Q: A loop proline, flanked by an aspartate and an alanine, marks the binding site on this target, a bacterial cupin fold metalloprotein of the WbuC family. The binder is a nanobody, numbered sequentially along its chain.

Target sequence: MKLITFGMVDELIAKAGATSRLRINHNIHESLSDPVQRLFIAAWRSSYFRPHRHPEKSEFAIVIRGLFDVIFFDDDGVVTERISAGPGTDTFAMEIPAGRYHTWIPMAEQSVFFEVKAGPYDPAASLLFAPWSPAEGTAQVKEFQAWLHTARIGERIL

Starting nanobody: QVQLQESGGGLVQPGGSLRLSCAASGSEIIIVAAGWYRQAPGKQREPVAISLNEFNVIYAEPVKGRFTISRDNAQNKVYLQMNSLKPEDTAVYYCWLLNRSDEENSWGQGTQVTVSS

Predicted starting complex, target first:
């Protein structure tokens, strides 16, 4: 039996703050071949999730702490949907379809979501980054991230 | 940009051990994730052992308990300790790295591991 406690979530948030990406996952599954991948992701507000798509797998997510905006894009980087998700909103869970470009924007200082997806897991092939988005760790991220915080349906980065 | 060089492969008898090393070189390396993949003849390349971040590792089921991944971020090195080797572990082993600054997969050229009597 594996019990997940709020104390463990607090520890995960603290660990996230100590990473270069300001986010970290905690896997419940014990192998890459597990047919049900299930994990928690903790992120601080400044963490940059580069827009990406999962070519073959949907992902189910529940926001258990804080707040995220989830943004969907078309192939050209035009915002098609923006959804606020968290315990204090009407939307606390969602399924992200395979093939859709999306990103997670932490809107609270500390936020956590739980994610379920099909295994097996191949980290080198798990996602495709959006070519119009800056790579993590580049100088362009600051301006892009600032735009993401205010982007509305129908807009794209210029 | 990031270049990876594997070493430590070779021929070993069943039940034996090998330690693979991967040295990363290039400008400004911040390892986000690192790991080892393998490709047996006629099969697709598959992940074997992954260091997901500074705190978490995960393994393919056939190697759990036998293989141990570790990394030295100060020296930009990734290791795979392979114990209790079996003939089905015979493959070319590839180092894999995700560097923060370019977010592209970086691959080594591979090192052959052969387990046979």
């Amino acid at each position: 039996m594996k019990l997940i406690t709020f104390g463990m979530v607090d520890e995960l948030i603290a660990k996230a703050g100590a990473t270069s990406r300001l986010r970290i996952n905690h896997n419940i599954h014990e192998s890459l071949s597990d047919p049900v991948q299930r994990l928690f992701i903790a992120a601080w507000r400044s963490s940059y999730f580069r827009p990406h798509r999962h070519p073959e797998k949907s992902e189910f997510a529940i926001v258990i702490r804080g707040l995220f905006d989830v943004i969907f894009f078309d192939d050209d980087g035009v915002v098609t949907e923006r959804i606020s998700a968290g315990p204090g909103t009407d939307t606390f869970a969602m399924e992200i379809p395979a093939g859709r470009y999306h990103t997670w924007i932490p809107m609270a200082e500390q936020s956590v979501f739980f994610e379920v997806k099909a295994g097996p897991y191949d980290p080198a092939a798990s996602l495709l980054f959006a070519p119009w988005s800056p790579a993590e760790g580049t100088a362009q991220v600051k301006e892009f991230q600032a735009w993401l915080h205010t982007a509305r349906i129908g807009e794209r980065i210029l | 940009q990031v270049q990876l060089q594997e070493s430590g492969g070779g021929l070993v008898q069943p039940g034996g051990s090998l330690r693979l090393s991967c040295a990363a070189s290039g400008s400004e390396i911040i390892i986000v994730a690192a790991g080892w993949y393998r490709q047996a003849p006629g099969k697709q390349r598959e992940p074997v052992a992954i260091s997901l971040n500074e705190f978490n590792v995960i393994y393919a089921e056939p190697v759990k308990g036998r293989f141990t991944i570790s990394r030295d971020n100060a020296q930009n090195k990734v290791y795979l300790q392979m114990n209790s080797l079996k003939p089905e572990d015979t493959a070319v082993y590839y180092c894999w790295l995700l560097n923060r600054s370019d977010e592209e997969n970086s691959w080594g050229q591979g090192t052959q591991v052969t387990v046979s009597s």

How should the outcomes be read?

A: All structures and outcomes here are computational predictions, and none has been measured. Each round mutates the best design so far and is compared with it.

Q: What does Asn56→Glu do in the binder's CDR2? The asparagine only grazes the target's Ile24 and Asn25.

A: The predicted effect is positive, and the mutation is kept. Glu56 packs against the target's His26 and hydrogen-bonds to it and to the Asn27 backbone. The longer side chain probably reaches polar partners on this strand that asparagine misses.

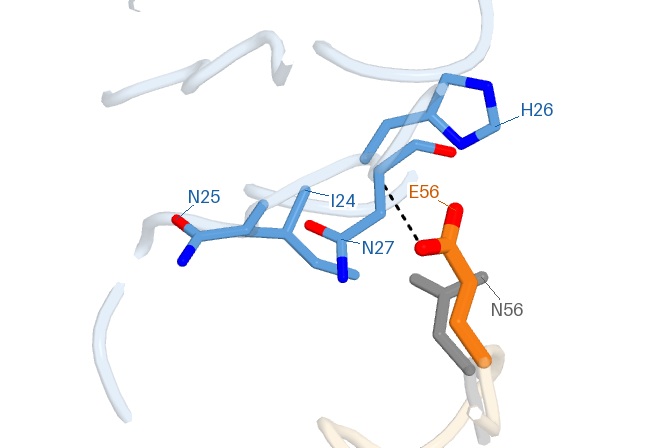
Asn56→Glu beside target Ile24 to Asn27, with the old side chain gray, the new one orange and target residues blue. The close-ups each come from a single predicted structure, whose polar contacts are dashed; the text follows the consensus of the predictions, so the two can differ.

Q: Next come Glu103→Asp and Asn105→Gln in CDR3. Glu103 forms a salt bridge with the target's Arg50 and touches Ala135, while Asn105 rests on Ala124 and hydrogen-bonds to its backbone.

A: The modelled interface improves, so both carry forward. Asp103 retains those contacts, packs on the target's Phe129 and bonds to the Glu136 backbone, despite the like charge nearby. Gln105 does what asparagine did. The shorter acid may fit better, but neither mutation is tested alone.

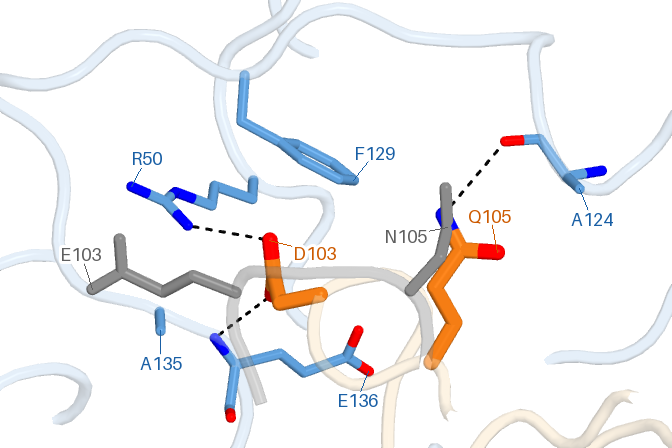
Glu103→Asp and Asn105→Gln with target Arg50, Ala124, Phe129, Ala135 and Glu136.

Q: What about Glu56→His with Asp103→Tyr? These acids hold the target's His26 and Arg50, respectively.

A: Predicted binding is much weaker, and the pair is dropped. No reliable pose emerges. Tyrosine cannot replace the salt bridge and may crowd the site, though the histidine could share the blame.

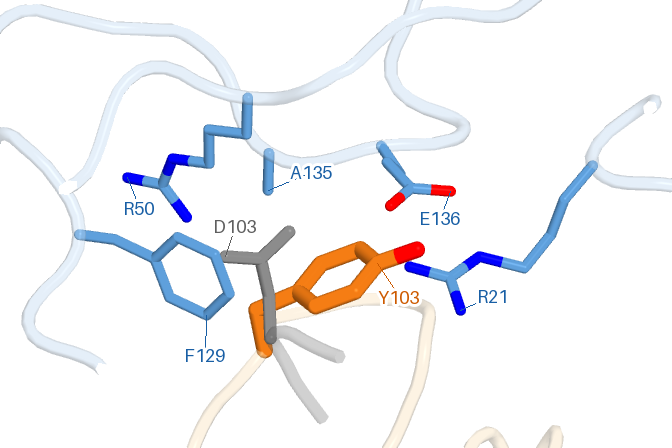
Asp103→Tyr with target Arg21, Arg50, Phe129, Ala135 and Glu136.

Q: And Ile30→Glu in CDR1 with Ser101→Gly in CDR3? Ile30 brushes the target's Ser20, and Ser101 lies against Glu136.

A: The design ranks about the same, so neither is adopted. Glu30 hydrogen-bonds to Ser20, while Gly101 hardly meets the target, and the binder's Asp102 loses its salt bridge to target Arg21. Gains and losses may cancel.

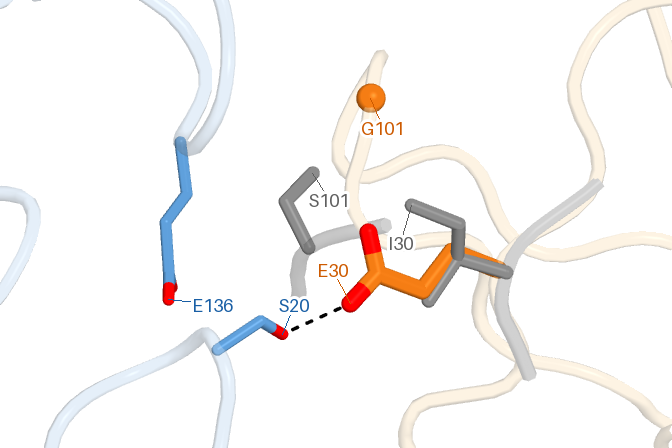
Ser101→Gly and Ile30→Glu near target Ser20 and Glu136, with the old binder laid onto the new pose.

Q: In CDR2, Asn53 packs on the target's Ile24 and hydrogen-bonds to the Asn25 backbone. How does Asn53→Thr fare?

A: It ranks far lower and is discarded. The complex cannot be modelled with confidence. Since this is the only change, the amide's reach and bonding pattern probably matter, and a shorter hydroxyl side chain seems unable to mimic them.

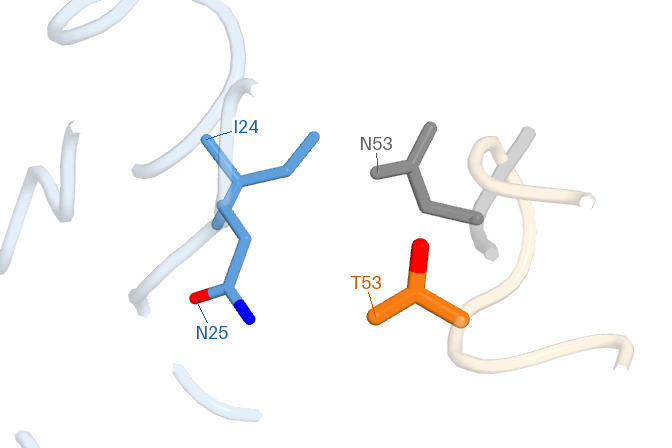
Asn53→Thr beside target Ile24 and Asn25.

Q: Suppose that same asparagine changes through Asn53→Ser, along with Asp102→Ser. Asp102 forms salt bridges with the target's Arg21 and Arg23 and touches Phe129.

A: The modelled interface deteriorates sharply, and both are left behind. Ser53 only skims Ile24, Ser102 has no stable contact, and the binder's Glu56 loses its bond to His26. This fits a need for asparagine at 53, although the lost charge may contribute.

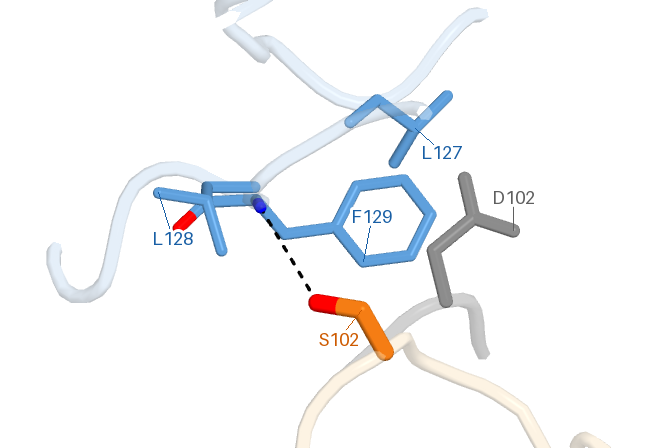
Asp102→Ser near target Leu127, Leu128 and Phe129, with the old binder laid onto the new pose.

Q: What happens with Phe55→Asn in CDR2 plus Asp103→Tyr? Phe55 lies against the target's Lys15 and Ile24, and Asp103 pairs with Arg50.

A: The predicted effect is strongly negative, so the best design so far stands. There is no dependable pose to inspect. Losing either the ring's nonpolar cover or the salt bridge could account for it.

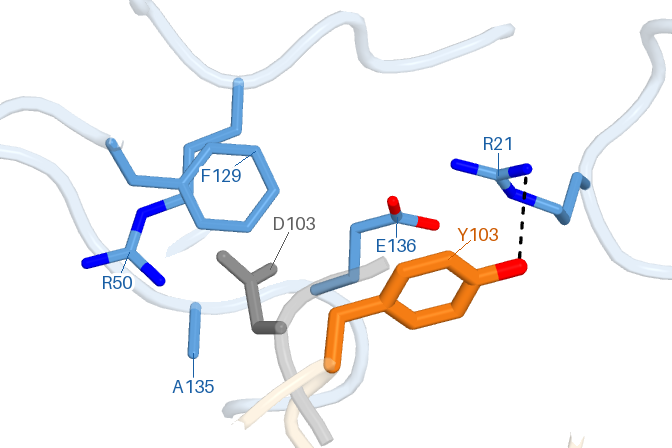
Asp103→Tyr amid target Arg21, Arg50, Phe129, Ala135 and Glu136.

Q: How about Glu56→Asp and Tyr59→Leu, both in CDR2? Glu56 bonds to the target's His26 and Asn27, and Tyr59 makes a backbone-to-backbone hydrogen bond with Leu32.

A: Together they are expected to hurt and are not kept. Leu59 preserves the backbone bond, but Asp56 makes only glancing contact with Asn25 and His26. Charge without reach appears insufficient, though an effect of removing the tyrosine cannot be excluded.

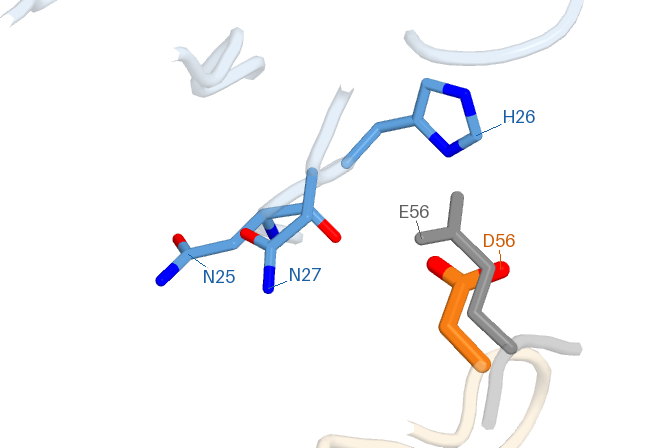
Glu56→Asp beside target Asn25, His26 and Asn27.

Q: Now Ile58→Val joins Tyr59→Phe. Ile58 packs along the target loop from His29 to Leu32, next to Tyr59's backbone bond.

A: Predicted binding is weaker, and the originals stay. Phe59 maintains the bond, while Val58 reaches only Ser31 and Leu32. The binder's Ile50 also loses touch with Leu32. Thinner packing on this loop is a plausible cause.

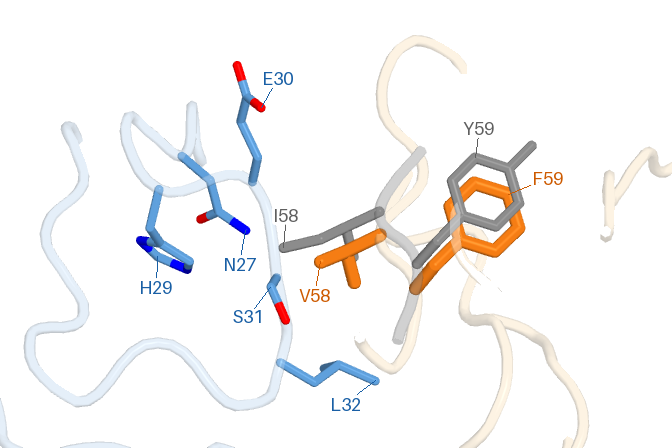
Ile58→Val and Tyr59→Phe with target Asn27 and His29 to Leu32.

Q: What if Phe55→Asn is paired with Ser101→Thr? That replaces the ring on the target's Lys15 and Ile24 and the serine against Glu136.

A: This design ranks much lower and is set aside. Its pose is too uncertain to read. Both designs containing Asn55 behave this way, which casts suspicion on removing the ring without isolating it.

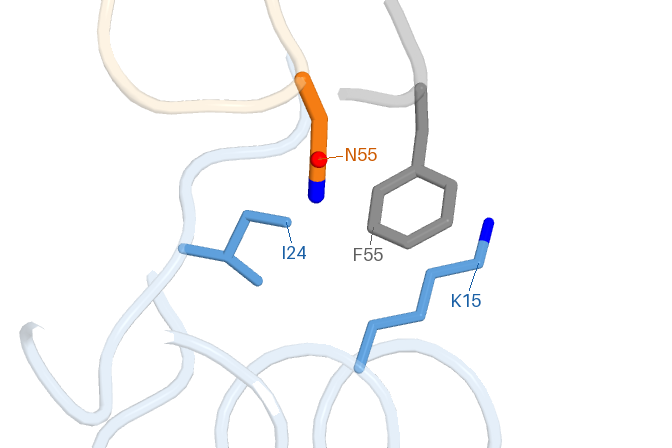
Phe55→Asn beside target Lys15 and Ile24.

Q: Consider Glu56→Ser with Ile58→Ser. The old side chains span the target's His26, Asn27 and His29 to Leu32.

A: The pair is expected to hurt badly and goes no further. Ser56 hydrogen-bonds to the Asn25 backbone, and Ser58 bonds to Asn27 and touches Leu32. These new bonds apparently cannot repay the loss of the His26 contact and most of the loop packing.

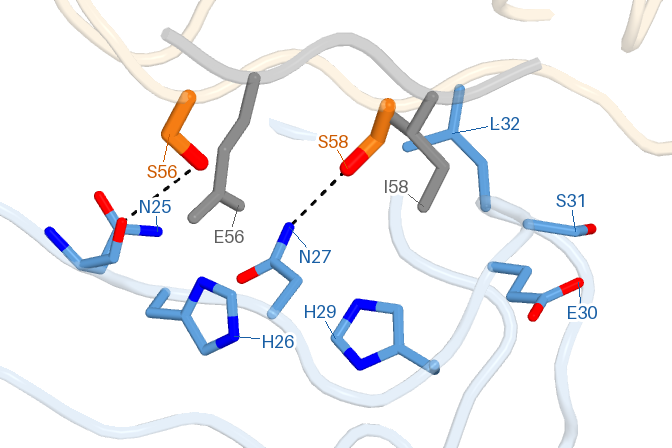
Ile58→Ser and Glu56→Ser along target Asn25 to Asn27 and His29 to Leu32.

Q: The binder's Val32, in CDR1, rests against the target's Arg21. What does Val32→Leu do?

A: The predicted effect is negative, so valine remains. Leucine still contacts Arg21, but the binder's Leu52 slips off target Asn27 and Tyr121, and Ile58 leaves His29. The extra bulk may nudge CDR2, though the local contacts offer no clear explanation.

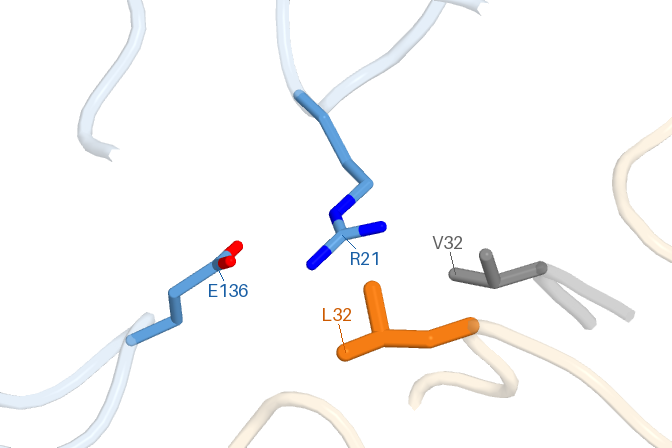
Val32→Leu with target Arg21 and Glu136.

Q: And Glu54→Gly in CDR2, where the glutamate has no persistent target contact?

A: Predicted binding is far weaker, and Glu54 stays. No trustworthy pose is found, and direct contacts do not explain why. Glycine may loosen the turn that presents the neighbouring Asn53 and Phe55.

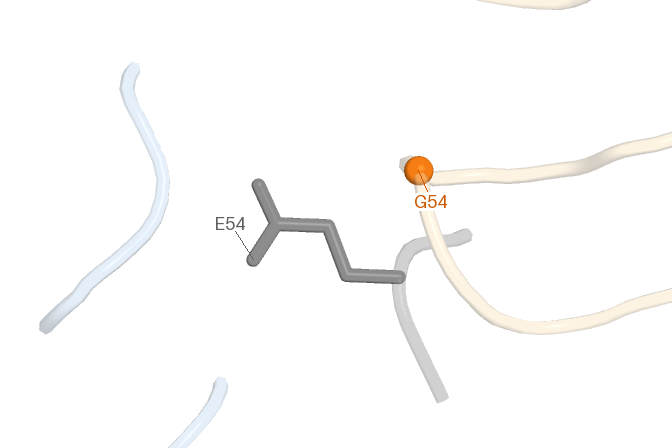
Glu54→Gly, with no target residue close enough to be drawn.

Q: What comes of Phe55→Ile with Trp96→Val in CDR3? Phe55 covers the target's Lys15 and Ile24, and Trp96 covers Pro123 and Ala124.

A: The modelled interface deteriorates greatly, and neither is retained. The pose shifts, Ile55 touches only Ile24, and Val96 makes no lasting contact. The binder's Leu98 settles onto Pro123 and Ala124, while Asn53 loses its bond to the Asn25 backbone. Small branched side chains probably cannot fill the space of these rings.

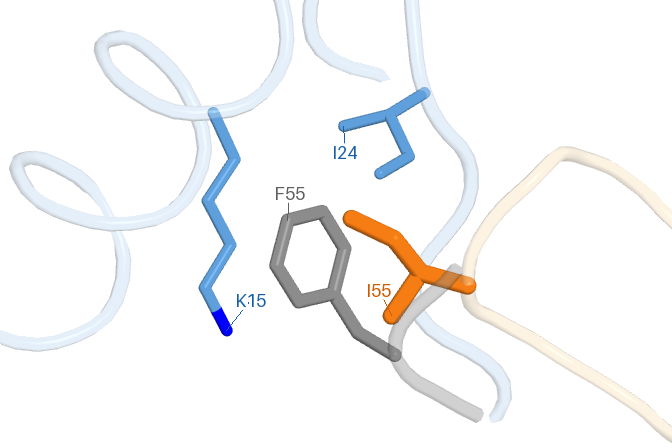
Phe55→Ile beside target Lys15 and Ile24.

Q: How do Ala33→Ile in CDR1 and Leu52→Glu in CDR2 fare? Ala33 has no regular target contact, and Leu52 packs on the target's Asn27 and Tyr121.

A: The design ranks higher, and both are kept. Glu52 hydrogen-bonds to Asn25, Asn27 and Tyr121 while still packing on the tyrosine, which Ile33 just brushes. The binder's Asn53 gains a further bond to Asn25, although Asp102 loses its salt bridges. A carboxylate likely suits these amides and the tyrosine hydroxyl better than leucine does, but the credit cannot be divided.

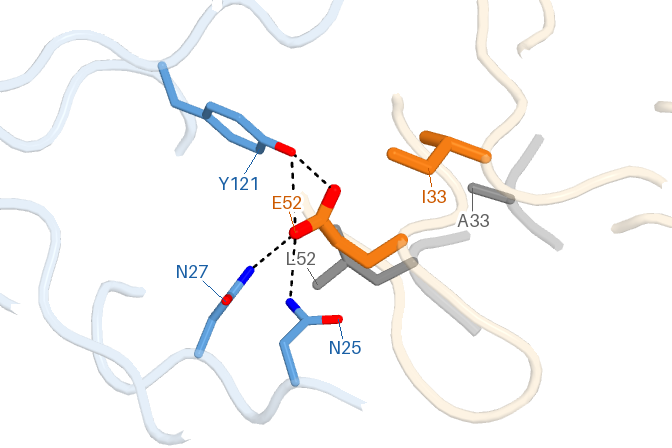
Leu52→Glu and Ala33→Ile with target Asn25, Asn27 and Tyr121.

Q: Which design is best overall?

A: The one carrying Ala33→Ile, Leu52→Glu, Asn56→Glu, Glu103→Asp and Asn105→Gln. It ranks far higher than the start, with a confidently predicted interface.

Final nanobody: QVQLQESGGGLVQPGGSLRLSCAASGSEIIIVIAGWYRQAPGKQREPVAISENEFEVIYAEPVKGRFTISRDNAQNKVYLQMNSLKPEDTAVYYCWLLNRSDDEQSWGQGTQVTVSS

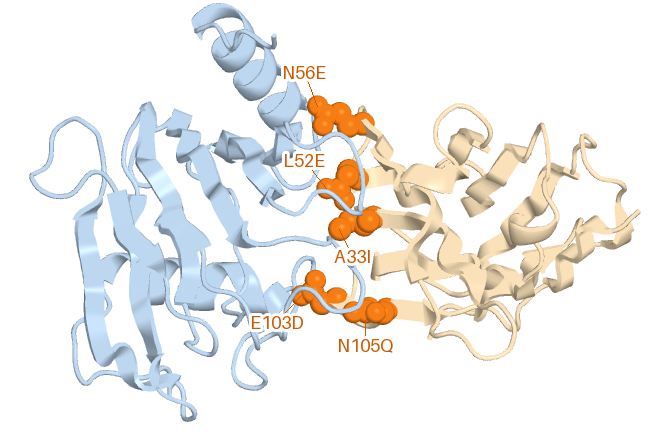
The whole final complex, with the target pale blue, the binder pale orange and side chains that differ from the start as orange spheres.

Q: What does this target want from a binder?

A: The predictions favor polar side chains with enough reach in CDR2: the binder's Glu52, Asn53 and Glu56 bond along the target's Asn25 to Asn27, with Glu52 also engaging Tyr121. Around them, they favor large nonpolar side chains, with Phe55 on Lys15 and Ile24, Ile58 on His29 to Leu32, and Trp96 on Pro123 and Ala124. An acid at binder position 103 pairs with the target's Arg50. The framework's Tyr37 and Trp107, never varied, complete the cover of Ala124.

The predictions argue against threonine at 53, glycine at 54 and leucine at 32, each tested alone. On the weaker evidence of paired mutations, they also disfavor shorter side chains at 56 and 58, removing the rings at 55 and 96, and tyrosine at 103.